The target is a Pseudomonas protein containing the domain of QslA, an antiactivator of the quorum-sensing regulator LasR. Its binding site is mostly helical, with aromatic and aliphatic side chains next to a cluster of charges. The binder is an 84-residue miniprotein. Every structure and outcome here is computed, and none comes from measurement.

Target sequence: MTRNHHHPGGAVPADGYLGEIPPADRQPGLALLWPAPVQPALDSGVREAERWLRAAPQGYLWTLFVYARQEQSSDLLRTAFEVGFLTRLQQGVGQMPLDGLAYRF

Starting binder: SAQAQLLKVLGIQIKPLIHALLELSEEDAEFFDSELDDFAEFVDENPDDAEKVRKKFDKVLDKVFPRAIKLEKKAKKAAKKAKQ

Predicted starting complex, target first:
Amino acid sequence: MTRNHHHPGGAVPADGYLGEIPPADRQPGLALLWPAPVQPALDSGVREAERWLRAAPQGYLWTLFVYARQEQSSDLLRTAFEVGFLTRLQQGVGQMPLDGLAYRF
Amino acid sequence: SAQAQLLKVLGIQIKPLIHALLELSEEDAEFFDSELDDFAEFVDENPDDAEKVRKKFDKVLDKVFPRAIKLEKKAKKAAKKAKQ
């Protein structure tokens, strides 16, 4: 294994950084490769969607999504937040197949 | 670009979520569908310009989400009234 592979020691891996969303609500998870580490932003999106799913109808879903995604510090992290949020929401409502994602292994 | 295609997928995902989570009149459904379908076309027309696609996505969300928020508030009021 060369020093250019998936080492978490600060080098950019040749294949990118893995970002994962676990299975939930009997729906499959997903895994995508990102140009930088995004797992905390993915997890934040998942967590916010889960909070709404558990509290519905008490929460305001679309207000939360609009404001929470703007808290991300870069376009890439905002995209990761949006992927995490929308994927987790889809798992909970069962309305969209995950095979529509553009970034694949 | 991969980022542009990922944003296209997010726009595709938002449409059925809006339909599933909000009760839409025919007029509101056409509004959401046309705005999100136009975004998908925009990505097809600008597939290599991730910065331009991100800016457009943000504009589309700024346009559609105030309507979605309004409809969500209306549904909550109706549900509270029906419980009385």

The binder's first helix lies along target V83, L86, L89 and Q90. Its third helix covers target Y60, W62 and V66 and meets the charges of target R69, R78 and E82. Mutations are always in the binder, and each mutant is built from and compared with the running best.

What does A2F+F65L do? The modelled interaction gets stronger, and this mutant becomes the running best. Binder F2 reaches target L33, W34 and P35, where alanine had no steady contact. Binder L65 keeps the old phenylalanine's partners, target W62, F65 and V66. The added nonpolar contact may help, but neither mutation can be credited alone.

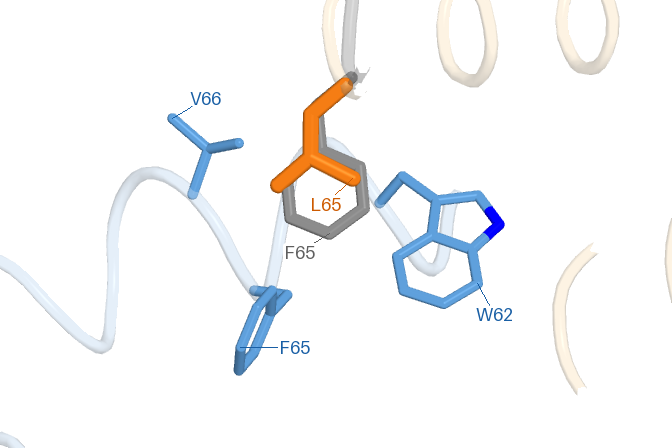
F65L beside target W62, F65 and V66, with the old side chain gray, the new one orange and target residues blue. Here and below, any dashes link polar atoms that lie close in one sampled model; some don't hold up in repeat predictions, and the text doesn't count them.

How does L7M+L17R fare? It is predicted to bind far worse. Binder position 7 only grazes the target with either side chain. Arginine at 17 keeps leucine's neighbours, target W62, L89, Q90 and V93, and adds Q95, but probably pays for bringing a charge into largely nonpolar surroundings.

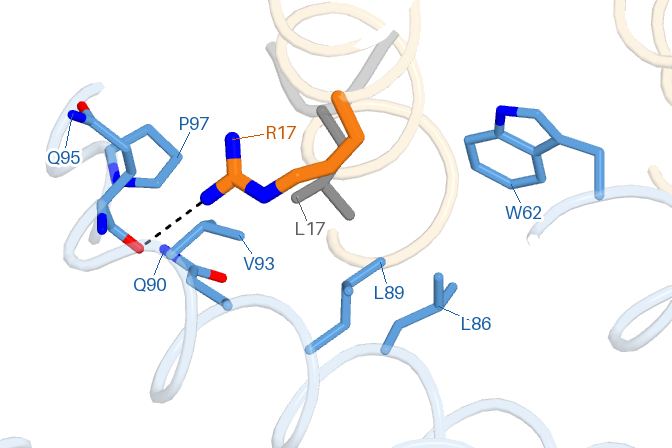
L17R among target W62, L89, Q90, V93 and Q95.

What about L17R+L65F? The modelled interaction gets much weaker. Restoring phenylalanine at binder position 65 leaves its partners unchanged, while R17 loses target V93 and hydrogen-bonds to Q90. Arginine is common to this mutant and the previous one, making it the likelier cause.

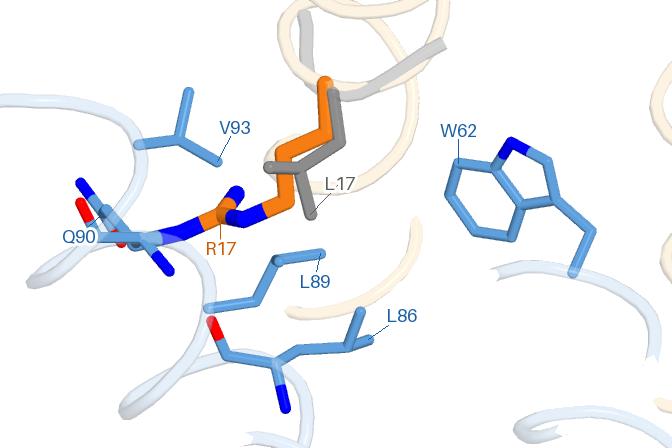
L17R with target W62, L89, Q90 and V93.

Does L22M matter? Predicted binding stays about the same. In the loop after the first helix, methionine rests on target W62, which leucine only brushed. Binder L17 meanwhile loses target W62 and V93, perhaps cancelling any gain.

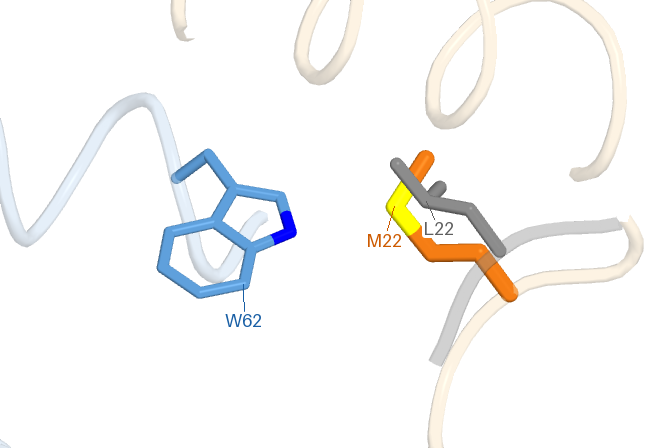
L22M next to target W62.

What comes of P16N? This mutant is predicted to bind better and becomes the running best. Proline had no steady contact and asparagine only skims target Q90, so direct contacts explain little. Proline cannot donate a backbone hydrogen bond, and replacing it may let the first helix settle; binder I14 now reaches target F65.

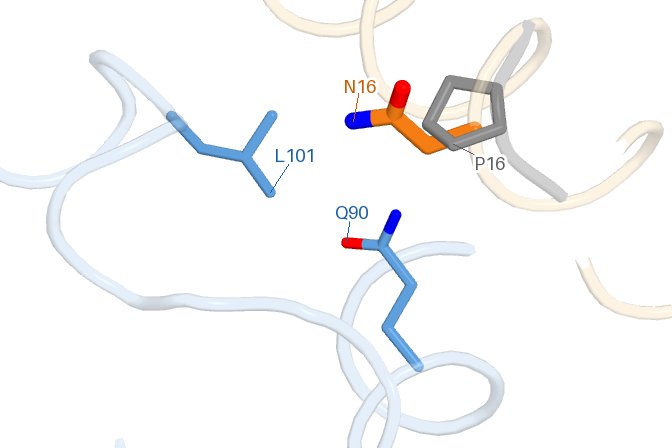
P16N near target Q90 and L101.

What happens with L17F? The modelled interaction hardly changes. The ring keeps target W62, L89 and Q90 and adds L86 and Y103. This patch seems to accept a larger nonpolar residue without rewarding it, and leucine stays.

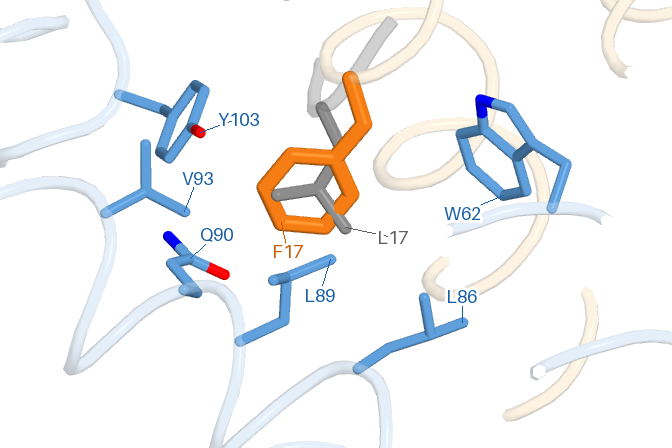
L17F among target W62, L86, L89, Q90 and Y103.

How does R54E+E72R compare? It is predicted to bind worse. In the third helix, binder R54 formed a salt bridge with target E82 and a hydrogen bond with T79, despite nearby arginines. Glutamate gives up both and pairs with target R78, but sits near the like charge of D75. Binder R72 retains target Y60 while losing glutamate's hydrogen bonds to the backbone of L61 and W62. Either reversal could be responsible.

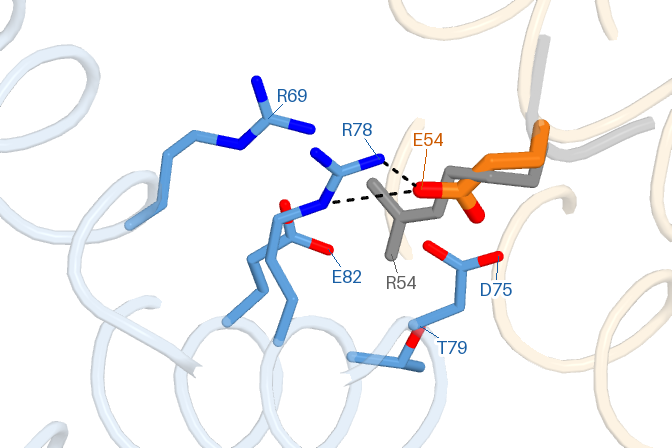
R54E amid target R69, D75, R78, T79 and E82.

What does L10K+R54D bring? The modelled interaction becomes far weaker. Binder L10 lay against target E82, V83 and L86. Lysine forms a salt bridge with E82 but brings a charge beside the nonpolar pair. Binder D54, like glutamate before it, trades target E82 and T79 for R78 and comes near D75. The new salt bridges apparently do not repay these costs.

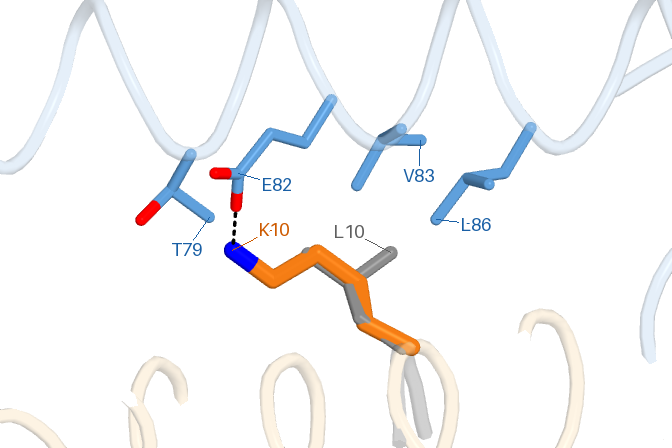
L10K beside target E82, V83 and L86.

Does Q13S+A20I make a difference? Predicted binding is essentially level. Serine at binder position 13 hydrogen-bonds to target Q90, as glutamine's backbone did, and isoleucine at 20 touches target Q95, as alanine did. Neither finds a new partner.

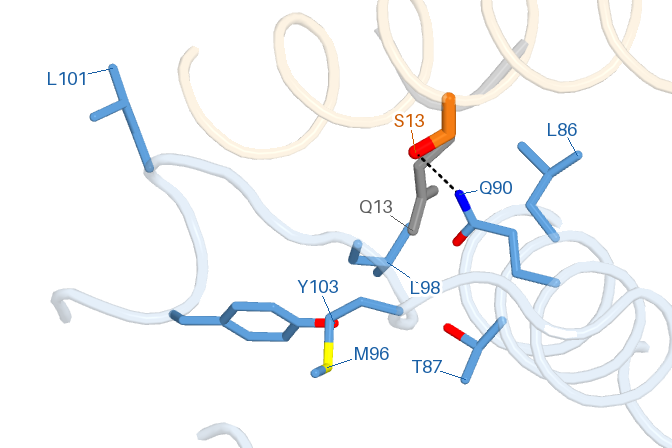
Q13S near target L86, T87 and Q90.

Where does L10F+L17E lead? The mutant is predicted to bind much worse, and the binder shifts on the target. Binder F10 leaves target E82 and V83 for L61, F65, F85 and L89, keeping L86. Binder E17 leaves target L89 and Q90 and lies against W52 and W62. Added bulk, a poorly placed charge or both may displace the helix.

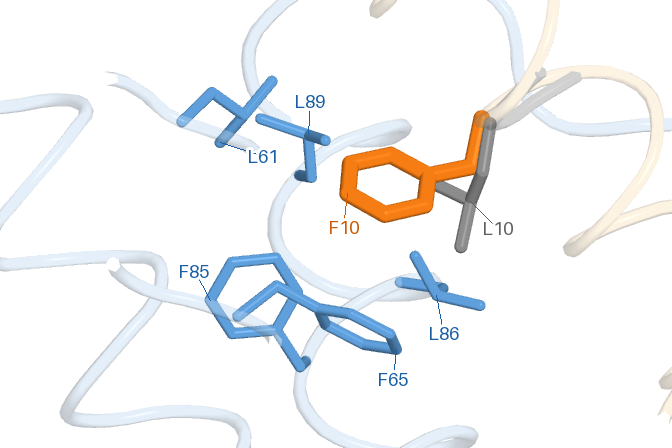
L10F with target L61, F65, F85, L86 and L89, the old binder overlaid on the new pose.

What is the effect of L65K+E72D? The modelled interaction gets weaker. Binder K65 keeps target V66 but loses the rings of W62 and F65. Binder D72 preserves the hydrogen bonds to the target backbone, so lysine's poor match to an aromatic patch is the more plausible cause.

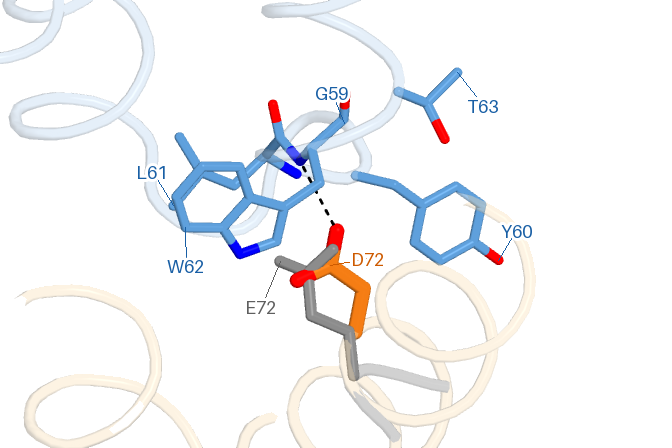
E72D beside target Y60, L61 and W62.

And L65M+E72W? Predicted binding barely moves. Methionine keeps binder position 65 nonpolar, holding target W62 and V66 though losing F65. Tryptophan at 72 swaps the backbone hydrogen bonds for one to target G59, keeps Y60 and L61, and reaches W52, possibly an even trade.

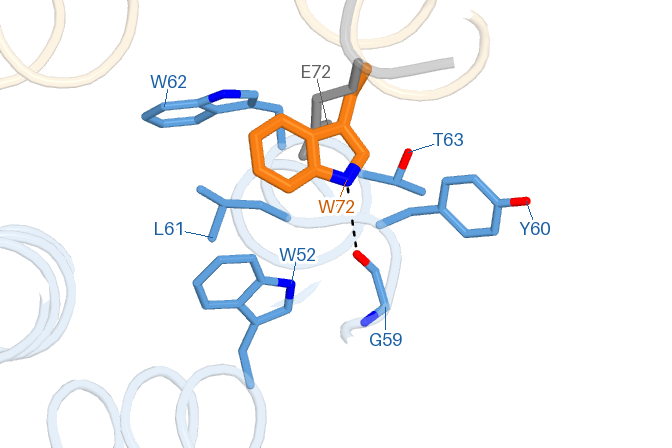
E72W with target W52, G59, Y60 and L61.

How does I69T+E72A turn out? The modelled interaction is about as strong as before. Threonine at binder position 69 only brushes target W62 and T63, which isoleucine rested on. Alanine at 72 gives up target Y60, L61 and the backbone hydrogen bonds, touching F105 instead. The contacts do not explain this tolerance, but it suggests those bonds are dispensable.

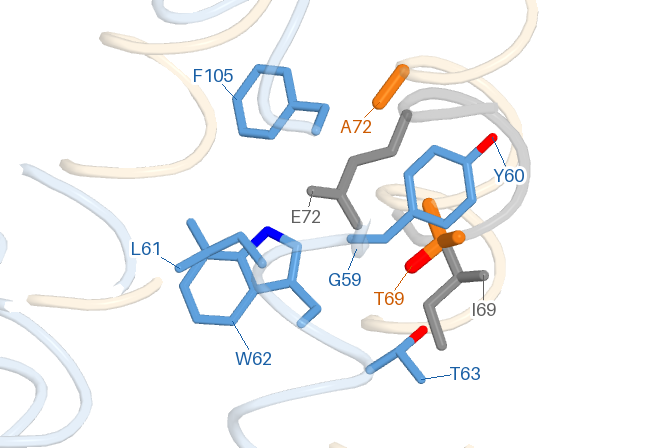
E72A and I69T near target Y60, L61, W62, T63 and F105.

What follows from L6A? Predicted binding is much the same. Leucine in the first helix touched target L32, W34, T79 and F105, and alanine keeps only F105. A well-connected residue can apparently contribute little.

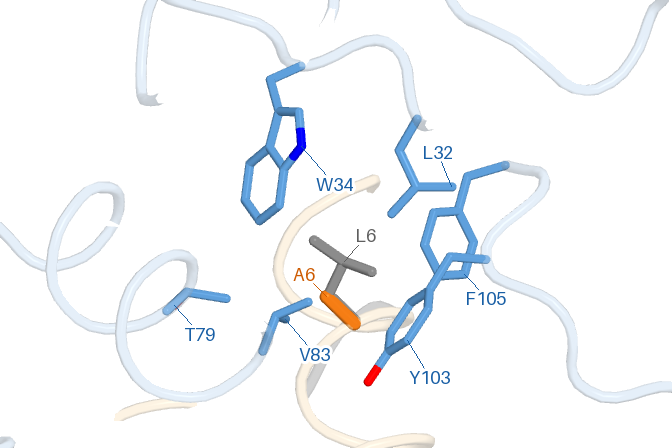
L6A near target L32, W34, T79 and F105.

Does L21V change anything? The modelled interaction holds roughly steady. At the end of the first helix, valine touches target W62 where leucine touched V93, exchanging one nonpolar contact for another.

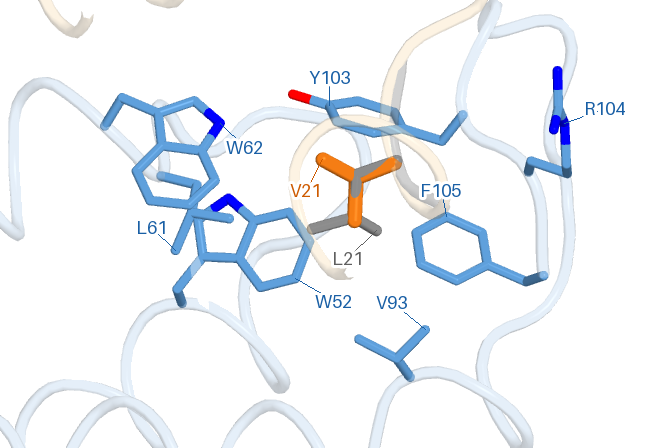
L21V near target W62 and V93, the old binder overlaid on the new pose.

What does I12Q+Q13M do? It is predicted to bind better and becomes the running best. Binder position 12 goes from no steady contact to grazing target L98. At 13, glutamine engaged only target Q90, whereas methionine also reaches L86, T87, L98 and L101. Its flexible, nonpolar chain probably suits this leucine-rich patch, though the two mutations were not tested separately.

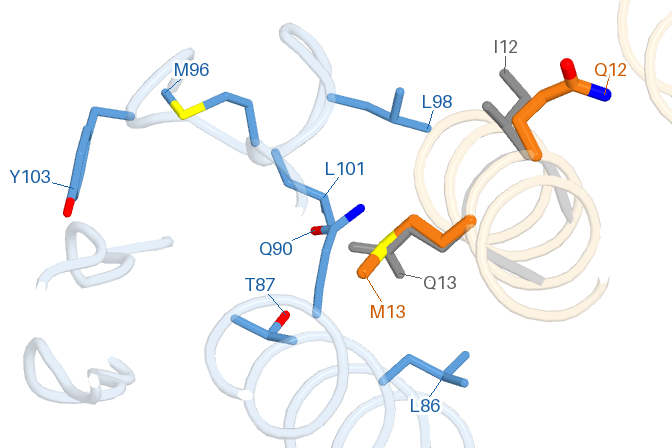
Q13M and I12Q beside target L86, T87, Q90, L98 and L101.

How does F2A+L17F fare? No real change in binding is predicted. Binder F2 by now only skims target L33, so alanine has little to lose. Binder F17 adds target V93 to leucine's partners, while binder L21 loses that same contact.

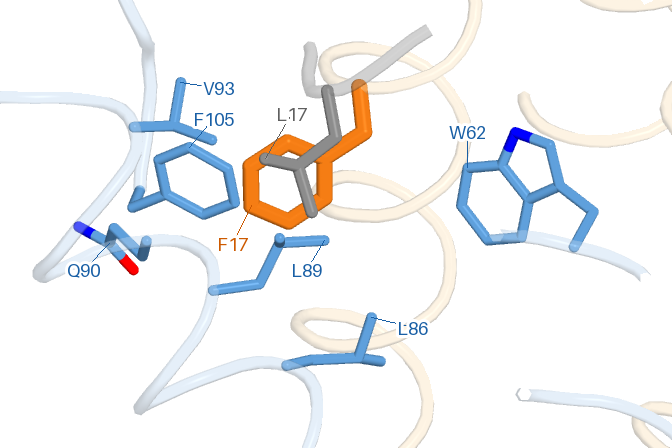
L17F among target W62, L86, L89, Q90 and V93.

What about L17Y+L21M? The modelled interaction weakens. Binder Y17 keeps leucine's partners, adds target V93 and hydrogen-bonds to the backbone of Q90. Binder M21 moves from target V93 to W52, L61 and L101, and binder M13 loses target T87. Since phenylalanine was tolerated at 17, the hydroxyl or the methionine at 21 may be the burden.

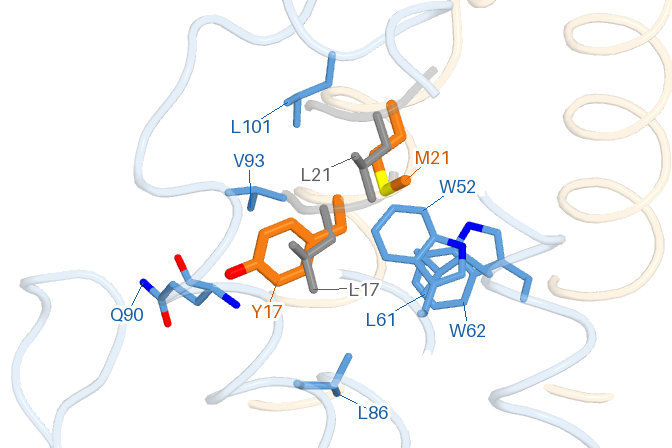
L17Y and L21M with target W52, L61, W62, Q90, V93 and L101.

The overall best carries A2F+I12Q+Q13M+P16N+F65L. It is predicted to bind far better than the start, with a confidently modelled interface.

Final binder: SFQAQLLKVLGQMIKNLIHALLELSEEDAEFFDSELDDFAEFVDENPDDAEKVRKKFDKVLDKVLPRAIKLEKKAKKAAKKAKQ

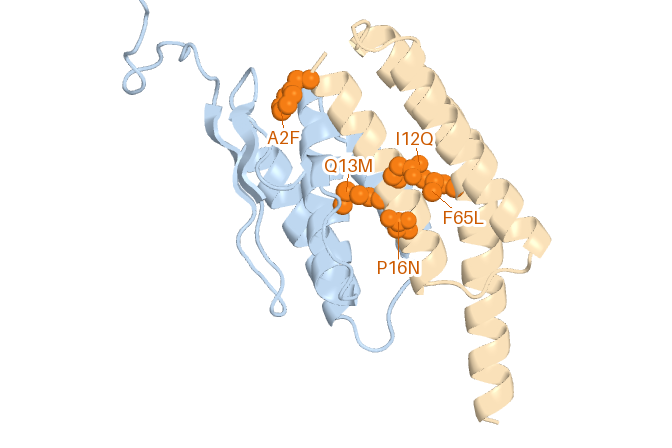
The final complex, target pale blue and binder pale orange, with side chains that differ from the start shown as orange spheres.

The predictions favor a nonpolar face on the binder's first helix: leucine at 10 against target V83 and L86, methionine at 13 reaching L98 and L101, and leucine or phenylalanine at 17 against W62 and L89. Asparagine is preferred to proline at 16. On the third helix, they favor leucine or methionine at 65 against target W62 and V66, and arginine at 54 pairing with target E82. Binder positions 6, 21, 22 and 69 tolerated the changes tried, as 72 did in some pairings.

The predictions argue against charges at binder positions 10, 17 and 65, acidic residues at 54, and possibly a large ring at 10. These cautions all come from paired mutations, so the blame on any single residue is inferred.